Our target was RibD, a riboflavin biosynthesis protein from Streptomyces, or possibly one domain of it: MRIRARLSMSADGYVTTPNGWPALTADPAFVSGESHGIREFLADCEAALMGRTTFEPALNNTRWPWPDLDVFVLGSHRPEGTPDHVTTDSDPVRLLEKIRAANKGGDVHLVGGPRTIGTFHALGALDRLELVVLPLLFGAGTRLTPALDADTGLTFRSQRALPGGSVEIVYSCEGSRADLPGRPASQR

The site combined helices with loops bearing tryptophans, prolines and polar side chains. Facing it was a helical minibinder of 90 residues, which started as: GKELDELAKEYKKLKKEYDEVADKHDSGEDVSPARIRALLKRMQKYLGAAAFQLMVADNDPDYDPDEVKKVNKRFREMYAKASKLQRILQ

In silico complex, binder last:
Amino acid sequence: MRIRARLSMSADGYVTTPNGWPALTADPAFVSGESHGIREFLADCEAALMGRTTFEPALNNTRWPWPDLDVFVLGSHRPEGTPDHVTTDSDPVRLLEKIRAANKGGDVHLVGGPRTIGTFHALGALDRLELVVLPLLFGAGTRLTPALDADTGLTFRSQRALPGGSVEIVYSCEGSRADLPGRPASQR
Amino acid sequence: GKELDELAKEYKKLKKEYDEVADKHDSGEDVSPARIRALLKRMQKYLGAAAFQLMVADNDPDYDPDEVKKVNKRFREMYAKASKLQRILQ
């Protein structure tokens, strides 16, 4: 089981447009559900992990957004109307234990938002950071990580060109719990 | 569905209001900055709702591809319109 975050960003390093929209949506080559390698990424996933604010809009949507995925939500409380099959927890360590206990061998899509990505990264639970670098310069917008996660090194895993001029780059997140040979068991 | 019908209705309203503002600006008439900011706020709300549907389509291969294409196209158009209005305010 790997917990994987997949994010698009401009060539100058912004994950949102200056107006706050996901960077991917500014790319003329963007076709939801088809472009930028999204289907290949989701094909490996059995679960989606997200924060409460990312989850809540689904409760008012006619179509359920995650028909093929187990859903796990980090938040201070279980939102009213949350379906019984959705797992919620306010403690990220307990939620991670529940994810691992339910896992059947597939990967976990860490959907977001940025604070939730940062939370699981700080626990050493983010295994892959997968970036789609768009052939666009924004000049402003949101950076990838919260300040608490800025110290992490990344190990290169793979890259490939995507149709439309984007580049997919896959990193392992260093600073996951003592997974690397010779690394100290704790750092404080 | 309901969400797509609401997006289609709001797109038409926003496009009409954008065209009025753009026509006045292009003709050299003054357009109230308050009117432009109010329109931008509604455009941002539209873009958020459309982005959510695009995320739903990412996760559901049975989402109607013609509807996905329509939402994608209208998102890009509205994003471009919003960007132009922001430049007018600068």

Nothing was measured in a lab; every structure and outcome came from computation.

We began in the binder's second helix with F52Q+M55E. Phe52 had rested against the target's Pro57, Ala58, Asn61 and Pro65, and Met55 against Pro65 and Trp66. Our model suggested that the pair hindered recognition of the target. The binder shifted, with Gln52 hydrogen-bonding to the backbone of target Pro57 and Glu55 lying against Pro22. Polar side chains probably suited this greasy patch poorly, and the starting design remained the running best.

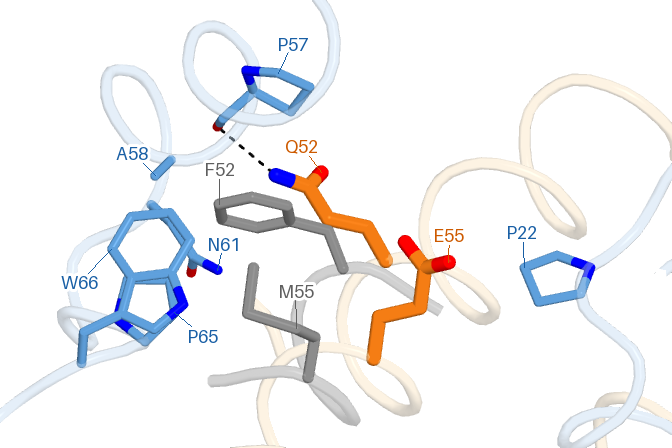
F52Q+M55E, with old side chains gray, new ones orange, and target residues including Pro22, Pro57, Pro65 and Trp66 blue. In every panel, a dashed line is a polar contact in that particular model; the text counts only contacts that most of the models share.

Next came M55W+R76K, changing that methionine and the third helix's Arg76, which had hydrogen-bonded to the backbone of target Phe30. The variant showed unchanged predicted binding and was set aside. Trp55 stayed on target Pro65 and Trp66 and reached Val111, while Lys76 bonded to the Pro28 and Phe30 backbones. Both apparently preserved the original chemistry.

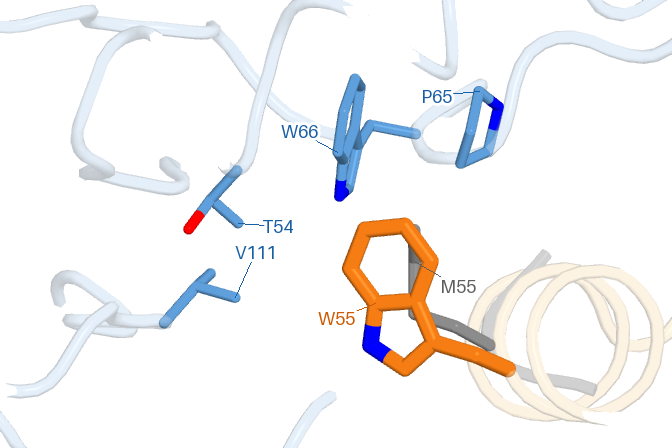
M55W beside target Pro65, Trp66 and Val111.

F75E+R76D replaced the same arginine along with Phe75, which had lain against target Trp21 and Thr25. This was likely on par with the running best, which we kept. Glu75 retained only Thr25, and Asp76 merely grazed the target, suggesting that neither original side chain was essential.

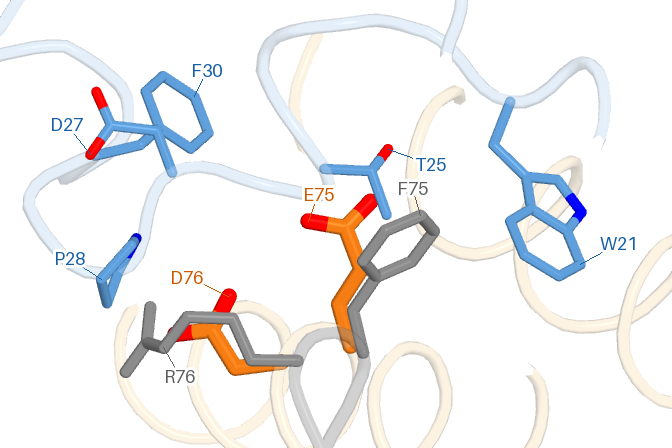
F75E+R76D near target Trp21, Thr25, Asp27 and Phe30.

R76Q then changed only the arginine that bonded to target Phe30. Our model suggested no real effect on recognition, so it was not retained. Gln76 bonded to the backbone of target Asp27 instead; this loop seemed to accept various polar partners.

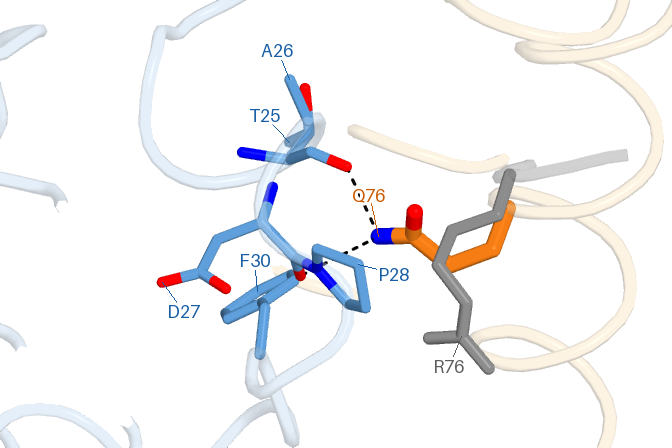
R76Q facing target Asp27, Pro28 and Phe30.

Back in the second helix, F52I+V56L altered the phenylalanine beside target Pro57 and the valine touching target Arg63 and Pro65. The variant showed reduced predicted binding and was dropped. It could not be placed reliably, leaving no contacts to interpret. Both mutations were hydrophobic, so shape may have mattered.

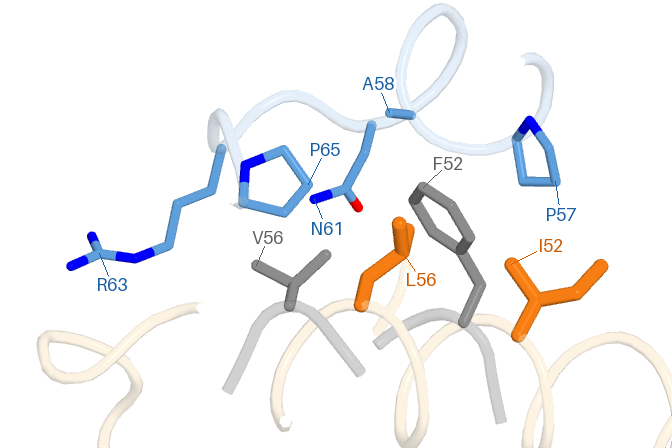
F52I+V56L with target Pro57, Asn61, Arg63 and Pro65.

The next step was Q44N+F75H+E77I. Binder Gln44 and Phe75 had both touched target Trp21, while Glu77 had no lasting partner. The result was likely level with the running best, which stayed. Asn44 still met Trp21, His75 kept only Thr25, and Ile77 remained unengaged, again hinting at a tolerant region.

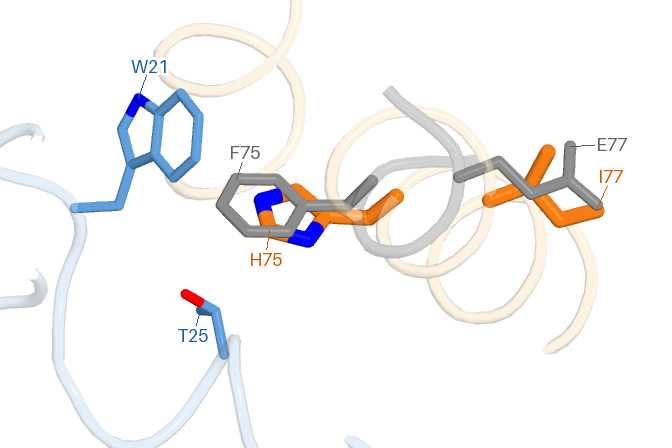
F75H+E77I with target Trp21 and Thr25.

F52L+Q86H revisited Phe52 and replaced the third helix's Gln86, which had hydrogen-bonded to target Asn19. Our model suggested that recognition was unaffected, and neither mutation was kept. Leu52 held on to target Pro57 and Asn61, while His86 only brushed Asn19. An aromatic ring thus seemed dispensable at position 52.

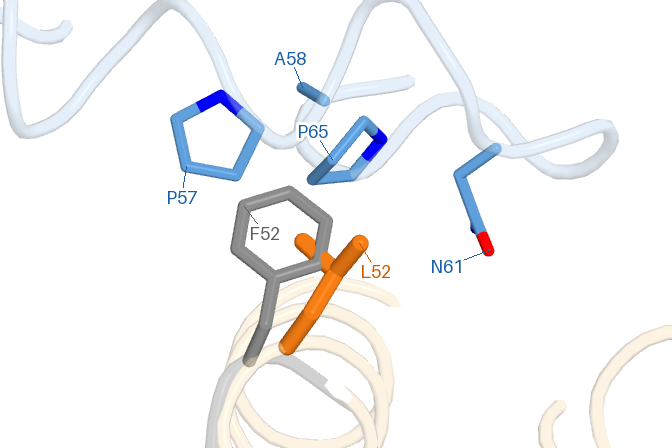
F52L beside target Pro57, Ala58, Asn61 and Pro65.

L47F+F52V+D58Q changed Phe52 and two other second-helix residues. Leu47 had touched target Trp21; Asp58 had hydrogen-bonded to Ser32 and the Gly33 backbone and leaned on Ile38. The variant showed weaker modelled binding and was discarded. No dependable pose emerged. Valine, like isoleucine, branches close to the backbone and may have fitted position 52 badly, but any of these mutations could have been responsible.

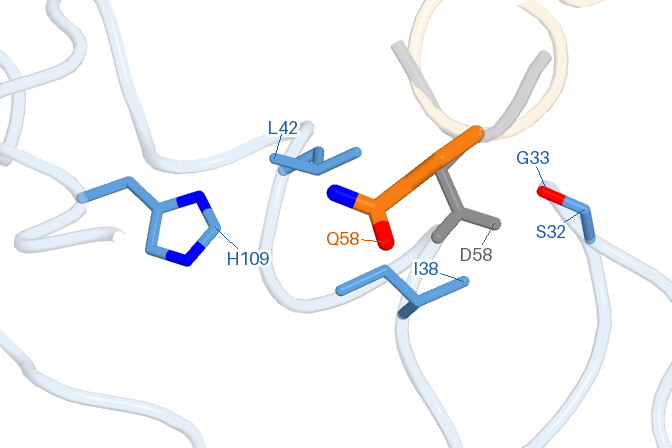
D58Q with target Ser32, Gly33 and Ile38.

Q86V exchanged the binder's glutamine at target Asn19 for a small hydrophobic residue. It was likely on par with the running best and was not adopted. Val86 found no stable partner, so that hydrogen bond probably contributed little.

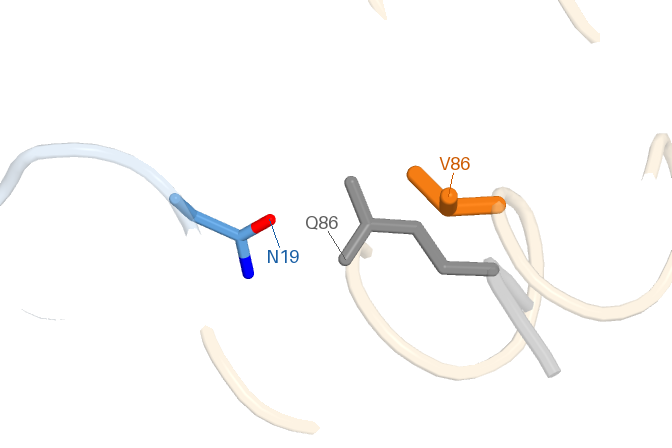
Q86V near target Asn19.

V56D put an acid where the binder's valine had met target Arg63 and Pro65. Our model suggested that it hindered recognition, so valine stayed. There was no trustworthy pose to inspect, but burying a charge against proline plausibly cost more than the nearby arginine could repay.

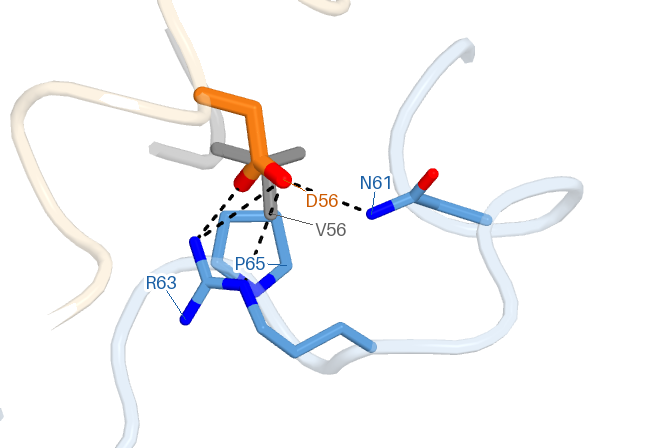
V56D with target Asn61, Arg63 and Pro65.

D58E+F75Y lengthened the binder's acid beside target Ser32 and added a hydroxyl to its ring beside Trp21 and Thr25. The variant showed essentially unchanged predicted binding and was left behind. Glu58 lost the side-chain hydrogen bonds but stayed against target Gly33 and Ile38, while Tyr75 gained a bond to Thr25. These changes may have been minor or may have cancelled.

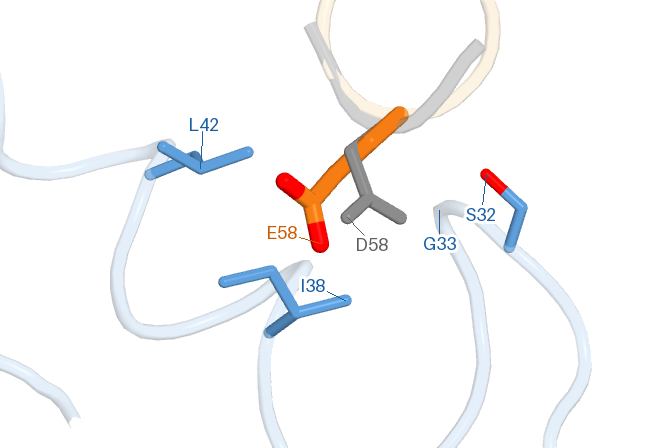
D58E beside target Ser32, Gly33 and Ile38.

D60L, at the end of the second helix, replaced an aspartate that had formed a salt bridge with target Arg63 and touched Pro67. This was likely a far better binder, and it became the running best. Leu60 lay against both residues, and neighbouring Asn59 gained a hydrogen bond to the backbone of target Pro65. Exposed salt bridges often earn little in water; leucine probably better matched the proline ring and the arginine's hydrocarbon stem.

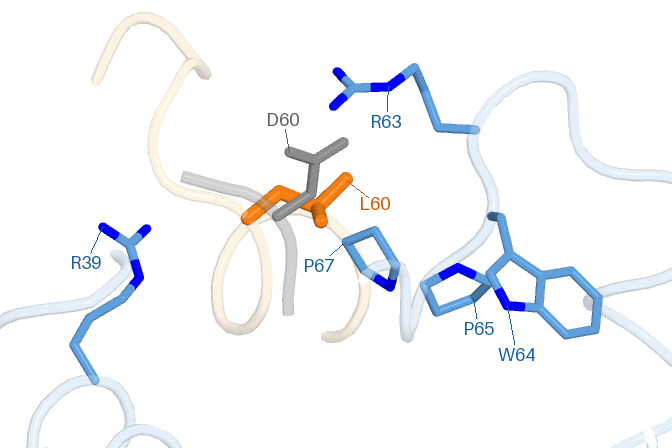
D60L among target Arg39, Arg63, Pro65 and Pro67.

On that background came F75H+Y79M in the third helix. Phe75 had touched target Trp21 and Thr25; Tyr79 had touched Thr17 and Trp21 and hydrogen-bonded to Asn19. Our model suggested that the pair enhanced recognition, and both were carried forward. His75 kept its neighbours and bonded to Thr25, while Met79 gave up the hydrogen bonds but additionally reached target Ala26. The new bond or the more flexible packing might have helped, though neither mutation was tried alone.

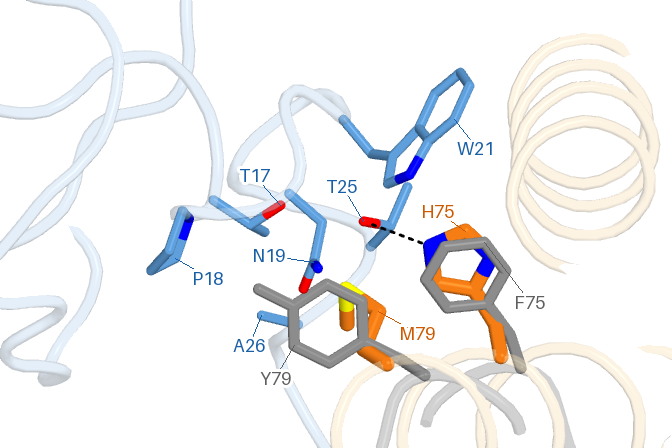
F75H+Y79M with target Thr17, Asn19, Trp21, Thr25 and Ala26.

A51R+H75S replaced that new histidine and the second helix's Ala51, which had only skimmed target Trp21, Pro22 and Thr25. The variant showed reduced computed binding and was rejected. Arg51 bonded to the backbone of target Gly20 and pressed against Trp21 and Pro22, while Ser75 lost Thr25. Since position 75 had tolerated several residues, crowding by arginine was plausible, although serine may simply have been too small.

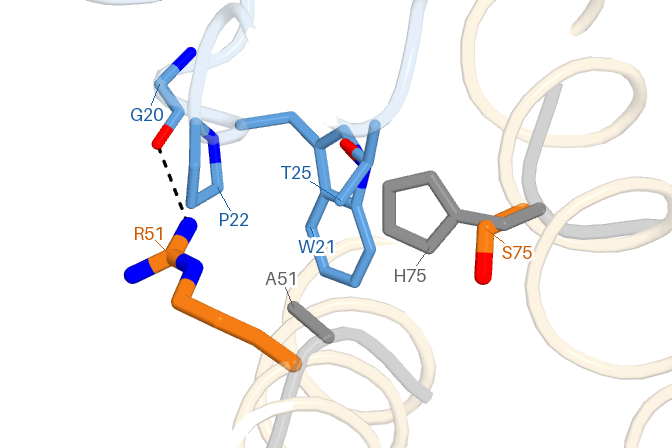
A51R+H75S near target Gly20, Trp21, Pro22 and Thr25.

P61G+P65K+M79D spanned the binder's connecting loop and third helix. Its Pro61 backbone had bonded to target Arg63, its own Pro65 had lacked a steady partner, and Met79 had sat among target Thr17, Asn19, Trp21 and Ala26. This was likely a better binder than the running best, and replaced it. Gly61 made little contact, but binder Asp62 regained a salt bridge with Arg63. Lys65 met target Val31 and Glu34 and bonded to the Ser32 backbone, while Asp79 hydrogen-bonded to Asn19. These polar contacts may have helped, but no single mutation could take the credit.

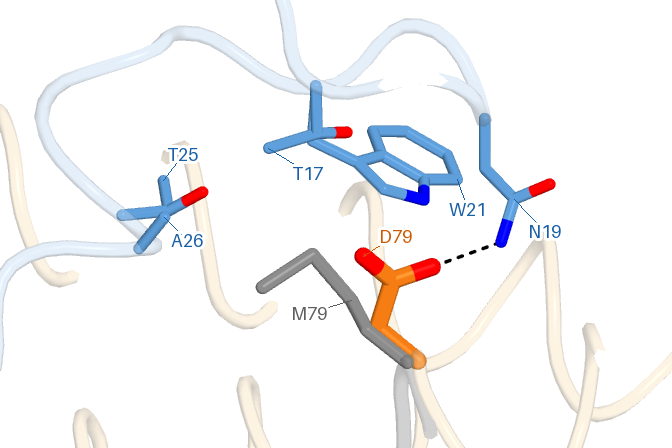
M79D beside target Thr17, Asn19 and Trp21.

The overall best therefore carried D60L+P61G+P65K+F75H+Y79D and ranked far above the start, with a confidently predicted interface: GKELDELAKEYKKLKKEYDEVADKHDSGEDVSPARIRALLKRMQKYLGAAAFQLMVADNLGDYDKDEVKKVNKRHREMDAKASKLQRILQ

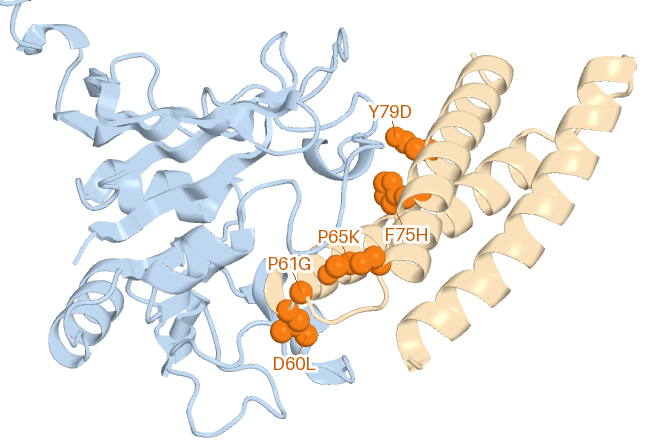
The final complex, with the target pale blue, the binder pale orange and side chains differing from the start as orange spheres.

So what did this target want? The predictions favored a hydrophobic face on the binder's second helix, laid along target Pro57, Arg63, Pro65 and Pro67: phenylalanine or leucine at 52, methionine or tryptophan at 55, valine at 56 and, most clearly, leucine rather than aspartate at 60. Either acid served at 58, beside target Gly33 and Ile38. Further along, they favored glycine at 61, lysine at 65, histidine at 75 and aspartate at 79, though only as parts of combinations, while 76 and 86 were permissive.

The predictions argued against aspartate at 56 and, less certainly because the mutations came in groups, against polar residues at 52 and 55, isoleucine or valine at 52, and arginine at 51 paired with serine at 75.